# Walking a small helical binder through a series of replacements

Target: HTH luxR-type domain-containing protein, from Actinomycetes

Target sequence: MPLPRPIAAALPLAPSLTARELAAFKLLGLGFDNRSIARHLSISERTAKRHVTAILEKLGLESRLQAGLAAMAMNLTTQTDSAPTWLEDRPVDPHA

Starting binder sequence: ESESVDNAKDAIEFILKNPELRELGARFLANILKNAALNSEKEALEIMKLIKKYGMVEKMEKLFKKSKYYKMFLKLYKKVSQ

Predicted starting complex, target first:
Amino acid sequence: MPLPRPIAAALPLAPSLTARELAAFKLLGLGFDNRSIARHLSISERTAKRHVTAILEKLGLESRLQAGLAAMAMNLTTQTDSAPTWLEDRPVDPHA
Amino acid sequence: ESESVDNAKDAIEFILKNPELRELGARFLANILKNAALNSEKEALEIMKLIKKYGMVEKMEKLFKKSKYYKMFLKLYKKVSQ
């Protein structure tokens, strides 16, 4: 099944994200909300929201769900079978 | 408010219909379901119905069993099974 056009068009634009935006983008692919992103990245909720807004603008996306799908599609080549325990609302070490 | 049910439904159905996204999508869906349940049981039940419709209950249960949200997951599943 092909990717929806907005998602497919967003993937080549991912290099325009800053390192912090890219980190938030990957968490959107795991379904994180702004509070969870903020906790995981040790930033304020306001800063997490600003990153998400910038991601949507830079990738030409309309919603967090579209961004999450784009991040998920980007991770298909790097996916892992063993998920960390991100459902427990614990910070995930960015180096793990 | 962050996402409408219609938008969430479209994204969830895309993931559930695409076998390539099944494993990564399960983790995405688990977080979406958890966040919905913390905000609106009505939205959580709608998401749970889709999870059940597409045969993903067992996989989602395995993810939630490792978390403090397992009781919440079982309660939602019981309600959509009535």

The structures here are computed, and so is every verdict on binding, which rests on how a structure prediction model judged the interface; nothing was measured.

## Asn7 to Lys, Phe14 to Tyr, Leu38 to Phe, Tyr69 to Phe

With these four replacements, the mutant was likely a better binder than the starting design, and it became the reference. In the binder's first helix, Tyr14 kept Phe14's contacts with target Met1, Leu3, Pro4 and Leu69, and its side chain added a hydrogen bond to the backbone of Met1. Lys7 came near target Glu62, Phe69 still met target Leu87 but lost Tyr69's hydrogen bond to Asp89, and residue 38 touched nothing. The new polar contact at Tyr14 may have helped, but the four changes were not separated.

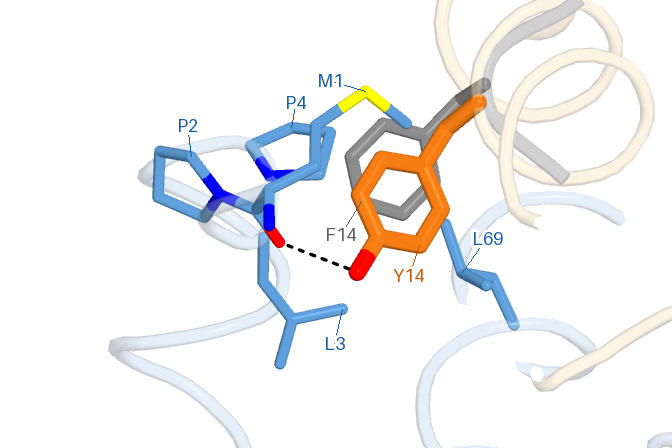
Phe14 to Tyr in the binder, with the old side chain in gray, the new one in orange and target residues Met1, Pro2, Leu3, Pro4 and Leu69 in blue. Dashes in these pictures mark polar contacts in a single prediction; some don't hold up in repeat predictions, and the text doesn't count them.

## Leu21 to Ile, Gly25 to Ala, Phe28 to Trp, Phe38 to Tyr

Mutant against reference: predicted far worse, so the reference stood. In the reference, Phe28, on the binder's second helix, filled a greasy pocket between target Gly29, Leu30 and Gly31 on one side and Leu65, Gly68 and Met72 on the other. The mutant gave no dependable placement on the target, so its contacts cannot be read. Trp is bulkier than Phe and may not have fitted, though any of the four could be to blame.

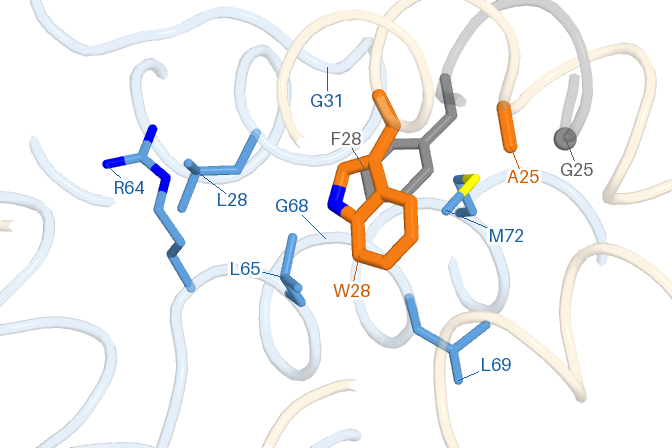
Phe28 to Trp and Gly25 to Ala in the binder, near target Leu28, Gly31, Leu65, Gly68 and Met72.

## Ser4 to Tyr, Glu20 to Lys, Leu24 to Tyr, Leu63 to Ile

Making these four replacements in the binder lowered predicted binding, and the reference was kept. Oddly, contacts grew: Tyr4 reached target Ser63 and Leu65, while Tyr24, on the second helix, lay against target Met72 and hydrogen-bonded to Asn75, where Leu24 had made only light contact. Lys20 lost a faint touch on Leu76, and Ile63 behaved like Leu63. The contacts do not explain the loss.

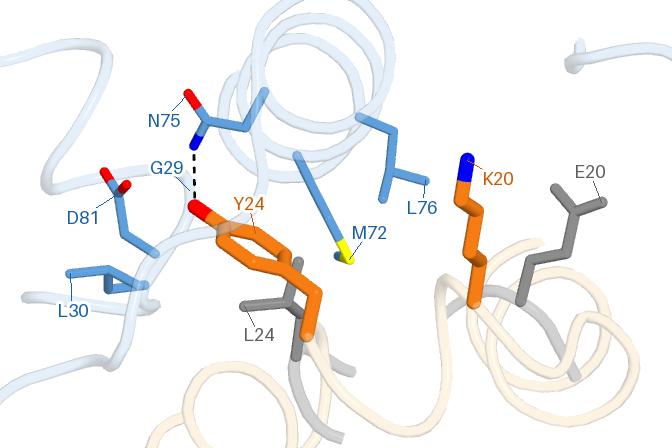
Leu24 to Tyr and Glu20 to Lys in the binder, near target Met72, Asn75 and Leu76.

## Tyr14 to Phe, Arg27 to Pro, Phe38 to Lys, Val80 to Glu

Given these four replacements, the mutant was expected to fall short of the reference, which stayed in place. Phe14 gave up the hydrogen bond to target Met1 and the packing there, while keeping Pro2, Leu3, Pro4 and Leu69. Pro27 lost Arg27's light contacts with target Ala83, Pro84 and Trp86. Residues 38 and 80 touched nothing. Proline tends to disturb a helix, which may have contributed at position 27, but the changes came together.

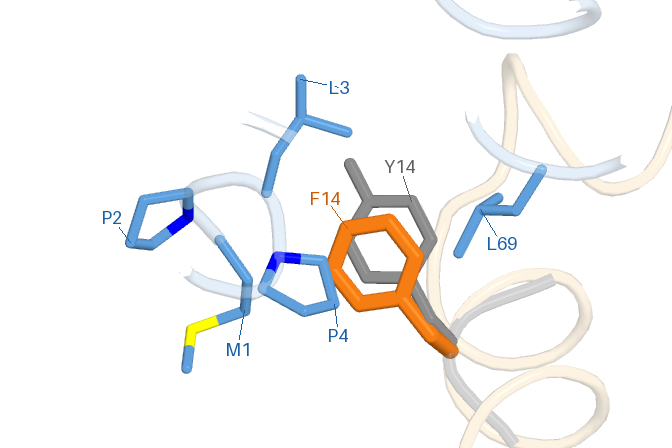
Tyr14 to Phe in the binder, near target Met1, Pro2, Leu3, Pro4 and Leu69.

## Ala11 to Met

Were the binder to take on Met11 alone, the predicted result would be a loss of binding; the reference did not change. Ala11, on the first helix, had touched only target Leu69. The longer Met11 also reached Ile7 and Gln66, but neighboring Ile12 let go of target Leu65. Perhaps the larger side chain crowded its surroundings.

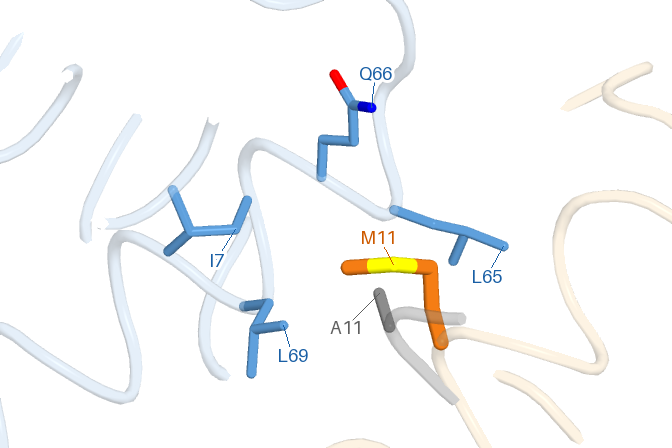
Ala11 to Met in the binder, near target Ile7, Leu65, Gln66 and Leu69.

## Tyr14 to Leu, Asn35 to Pro

With Leu14 and Pro35, the mutant was likely a far poorer binder than the reference, which was retained. Before the change, Tyr14 held target Met1 through Pro4, and the Asn35 side chain, on the second helix, hydrogen-bonded to the backbone of target Gly31 beside Asp33. No trustworthy pose emerged afterwards. Neither Leu nor Pro has a side chain that can hydrogen-bond, a plausible cost at both sites, but the pair was not split.

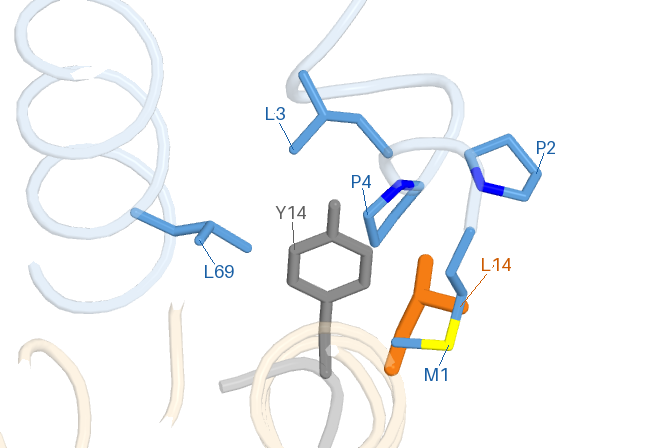
Tyr14 to Leu in the binder, laid onto the earlier design's pose, near target Met1, Pro2, Leu3, Pro4 and Leu69.

## Arg27 to Tyr

Mutant with Tyr27 against reference: predicted about equivalent, so nothing was carried forward. Arg27, on the second helix, had only brushed target Leu30, Ala83, Pro84 and Trp86. Tyr27 settled more firmly on Leu30 and Trp86, yet this brought no predicted gain. The site seems tolerant, perhaps because the original contacts were so light.

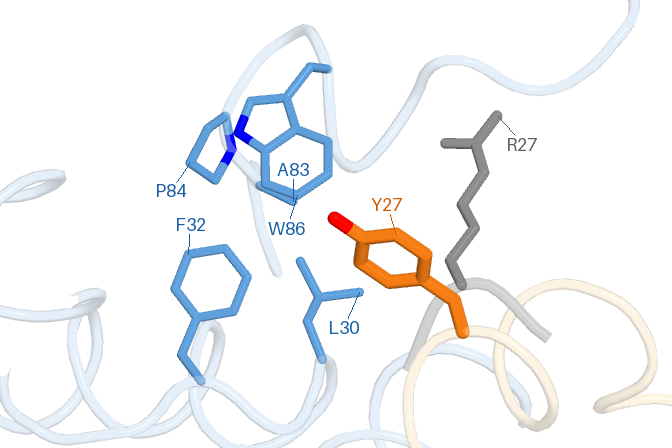
Arg27 to Tyr in the binder, near target Leu30, Ala83, Pro84 and Trp86.

## Lys7 to Arg, Leu21 to Phe, Arg27 to Gln, Asn35 to Phe

When these four replacements were made in the binder, predicted binding stayed about where it was, and the reference remained. Phe21 spread from target Leu76 alone to Leu69, Met72 and Ala73. Phe35 traded Asn35's hydrogen bond to Gly31 for packing on Phe32 while staying against Asp33. Arg7 and Gln27 still made only faint contacts. Gains in greasy contact may have offset the lost hydrogen bond.

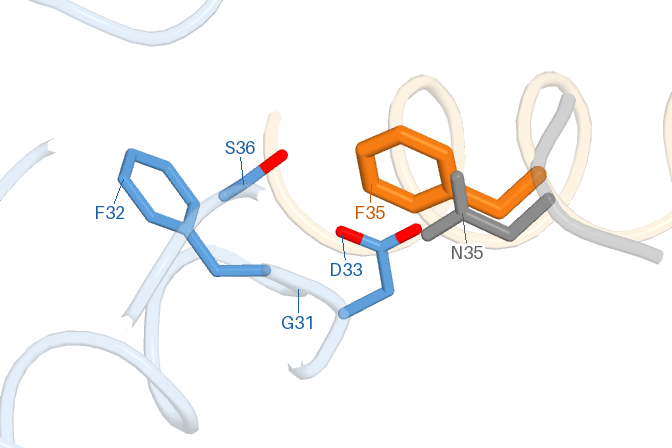
Asn35 to Phe in the binder, near target Gly31, Phe32 and Asp33.

## Phe69 to Ile

Given Ile69, the mutant was expected to fall short of the reference, which held its place. Phe69, in a loop near the binder's far end, had rested on target Leu87; Ile69 found no lasting partner. Binder Glu3 picked up hydrogen bonds to target Ser63 and Leu65, evidently without compensating. Ile is smaller than Phe and lacks its flat ring, which probably explains the lost contact.

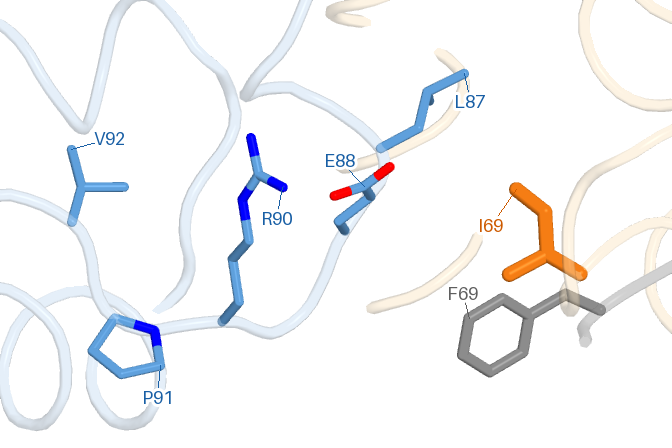
Phe69 to Ile in the binder, near target Leu87, Glu88 and Arg90.

## Tyr14 to Val, Leu24 to Tyr, Arg27 to Leu, Phe64 to Val

Were the binder to take on these four replacements, the predicted result would be a loss of binding, so the reference stood. Val14 kept only target Pro4 and Leu69, dropping Met1, Pro2 and Leu3. Tyr24 packed on Met72 and Leu76, Leu27 gained Pro84, Trp86 and Leu87, and Val64 still met Leu87. Val14 is probably too short to span Tyr14's surface, though its share of the loss is unknown.

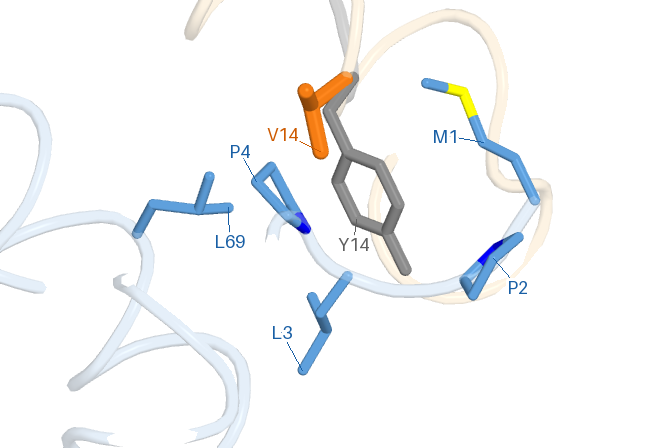
Tyr14 to Val in the binder, near target Met1, Pro2, Leu3, Pro4 and Leu69.

## Ile15 to Val, Phe28 to Leu

With Val15 and Leu28, the mutant was likely a poorer binder than the reference, which was kept. Ile15 had packed on target Leu69 and Met72 from the first helix, and Phe28 had filled its pocket from the second. The mutant's pose was too uncertain to show what replaced them. Leu lacks the aromatic ring of Phe and may have left that pocket underfilled, but the two changes were not tested apart.

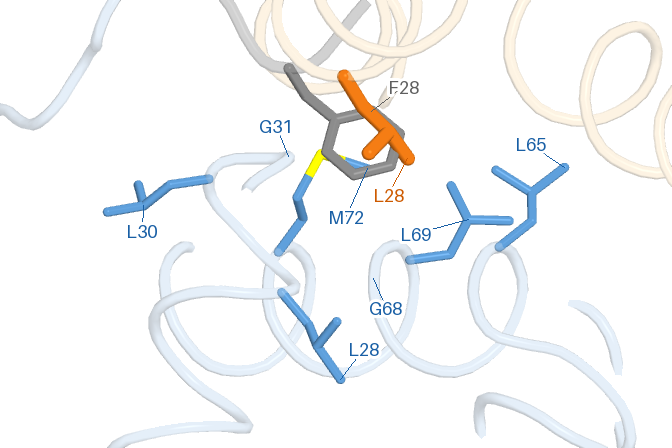
Phe28 to Leu in the binder, near target Leu30, Gly31, Leu65, Gly68 and Met72.

## Lys7 to Asn, Tyr14 to Phe, Phe28 to Tyr, Phe69 to Tyr

Mutant against reference: predicted worse, and the reference was unchanged. Phe14 again lacked the hydrogen bond to target Met1. Tyr28 kept most of Phe28's contacts but lost Gly68, Asn7 moved from Glu62 and Gln66 to a faint touch on Leu65, and Tyr69 still lay on Leu87. The extra hydroxyl of Tyr28 may sit poorly in a greasy pocket, but no single change can be blamed.

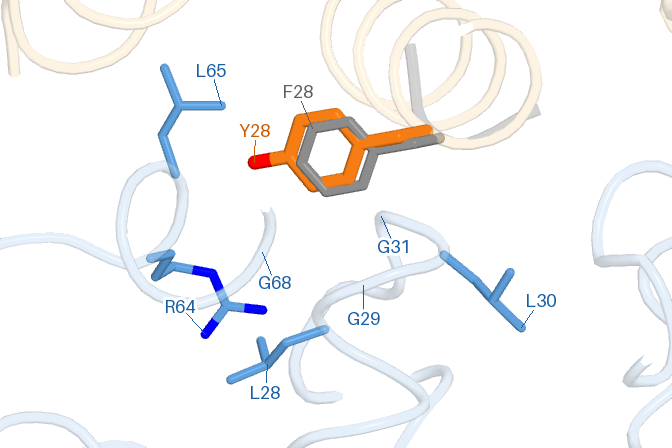
Phe28 to Tyr in the binder, near target Gly29, Leu30, Gly31, Leu65 and Gly68.

## Lys7 to Glu, Arg27 to Tyr

Making both replacements in the binder lowered predicted binding, leaving the reference in place. Tyr27 packed on target Leu30, Ala83 and Trp86; alone, it had been about neutral in this same reference. Suspicion therefore falls on Glu7, which shifted onto target Leu65 as Tyr14 lost its hydrogen bond to Met1. A negative charge near target Glu62 would be expected to repel.

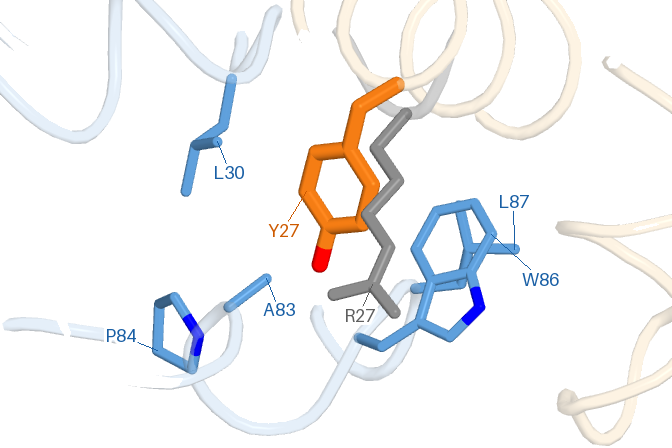
Arg27 to Tyr in the binder, near target Leu30, Ala83, Pro84 and Trp86.

## Ala11 to Met, Ser40 to Asp

Given Met11 and Asp40 together, the mutant was expected to surpass the reference, and it became the new one. Met11 now reached target Pro4, Pro6, Ile7, Gln66 and Leu69 as the whole binder shifted slightly. Tyr14 lost its hydrogen bond to Met1, while Phe28 gained Leu69. Met11 alone had been predicted worse in the same background, so the gain depended on Asp40 being present, yet Asp40 touched nothing. The contacts do not show how it helped.

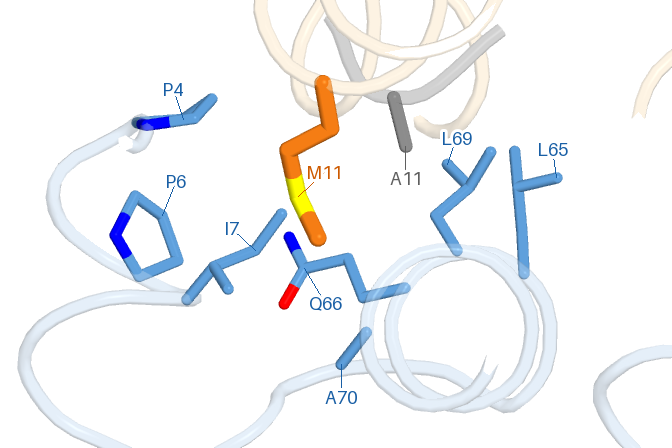
Ala11 to Met in the binder, near target Pro4, Pro6, Ile7, Gln66 and Leu69.

## Ile12 to Arg, Arg27 to Glu, Phe28 to Tyr, Leu63 to Met

Were the binder to take on these four replacements, the predicted result would be a large loss of binding; the reference stayed. Ile12 had packed on target Leu69, and Phe28 on its pocket, now including Leu69. Arg27 had made one faint contact and Leu63 none. No reliable pose remained. A charged Arg12 facing greasy Leu69 is a likely problem, though not an isolated one.

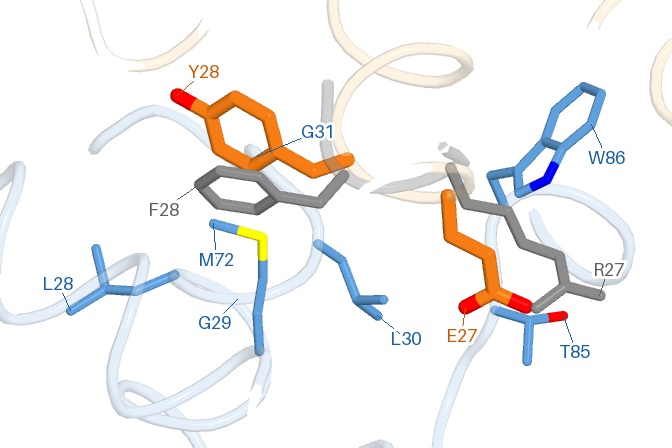
Phe28 to Tyr and Arg27 to Glu in the binder, near target Gly29, Leu30, Gly31, Met72 and Trp86.

## Ile15 to Val, Asn18 to Asp, Arg27 to Tyr, Lys59 to Glu

With these four replacements, the mutant was likely a better binder than the reference, and all four were carried forward. Val15 packed on target Leu69 and Met72, where Ile15 had met Met72 and Ala73. Tyr27 packed on Pro84 instead of brushing Leu30. Asp18 and Glu59 touched nothing. The contact changes are modest, and do not reveal which replacement mattered.

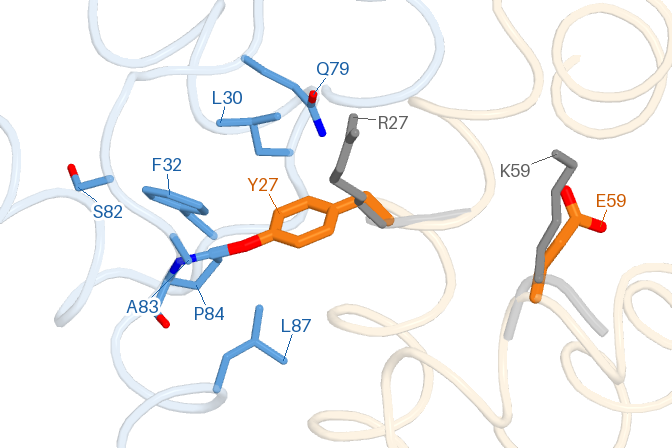
Arg27 to Tyr and Lys59 to Glu in the binder, near target Leu30, Gln79, Ala83 and Pro84.

## Ile32 to Val

Mutant with Val32 against reference: predicted better, so this replacement was kept too. On the second helix, Ile32 had packed on target Gly31; the slightly smaller Val32 packed on Leu65 instead, and binder Glu23 gained contact with target Gln79. The trimmer side chain may simply fit better here. As the only change, it can be credited with the predicted gain.

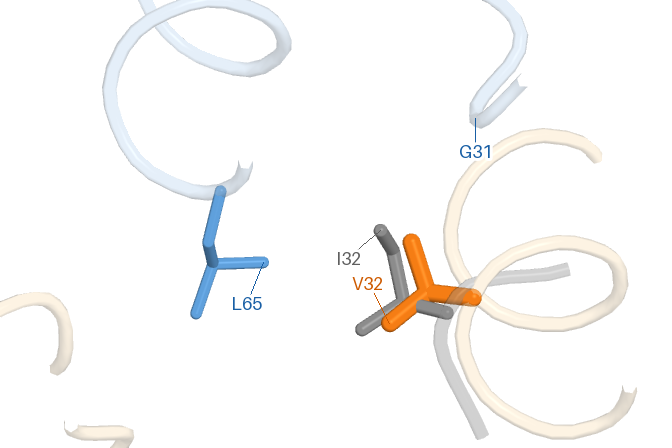
Ile32 to Val in the binder, near target Gly31 and Leu65.

## The final design

This last mutant was the best overall, predicted to bind far better than the starting design.

Final binder sequence: ESESVDKAKDMIEYVLKDPELRELGAYFLANVLKNAAFNDEKEALEIMKLIKKYGMVEEMEKLFKKSKFYKMFLKLYKKVSQ

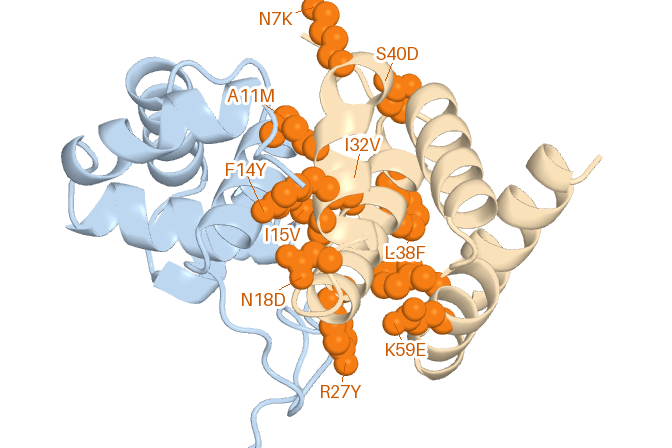
The whole final complex, with the target in pale blue, the binder in pale orange and the side chains that differ from the start as orange spheres.

## What this target wants from a binder

The predictions favor a greasy face built from the binder's first two helices. Phe28 is its center, set among target Gly29, Leu30, Gly31, Leu65, Gly68, Leu69 and Met72. Trp, Leu and Tyr there all appeared in losing mutants, though never alone, so Phe is the sensible choice. Around it, Ile12 and Val15 supply compact, greasy contacts to Leu69, and a charge at position 12 looks risky. Val32 is the best-supported choice at its site, having been tested alone.

At position 14, the predictions favor Tyr, which covers target Met1 through Pro4; Phe, Leu and Val all came with losses, again in company. Its hydrogen bond to Met1 is not essential, since the final design lacks it. Met11 is favored only alongside Asp40.

Polar residues belong at the edges. Lys7 forms a salt bridge with target Glu62, and Glu7 is best avoided. Asn31 and Asn35 hydrogen-bond to the backbones of target Leu30 and Gly31; Phe35 was tolerated in one combination, whereas Pro35 came with a large loss. Position 27 is forgiving of Tyr and probably Gln. Phe69 should remain aromatic, as Ile alone weakened predicted binding. Finally, Tyr24 appeared only in losing mutants despite good contacts, a reminder that more contact does not guarantee a better predicted binder.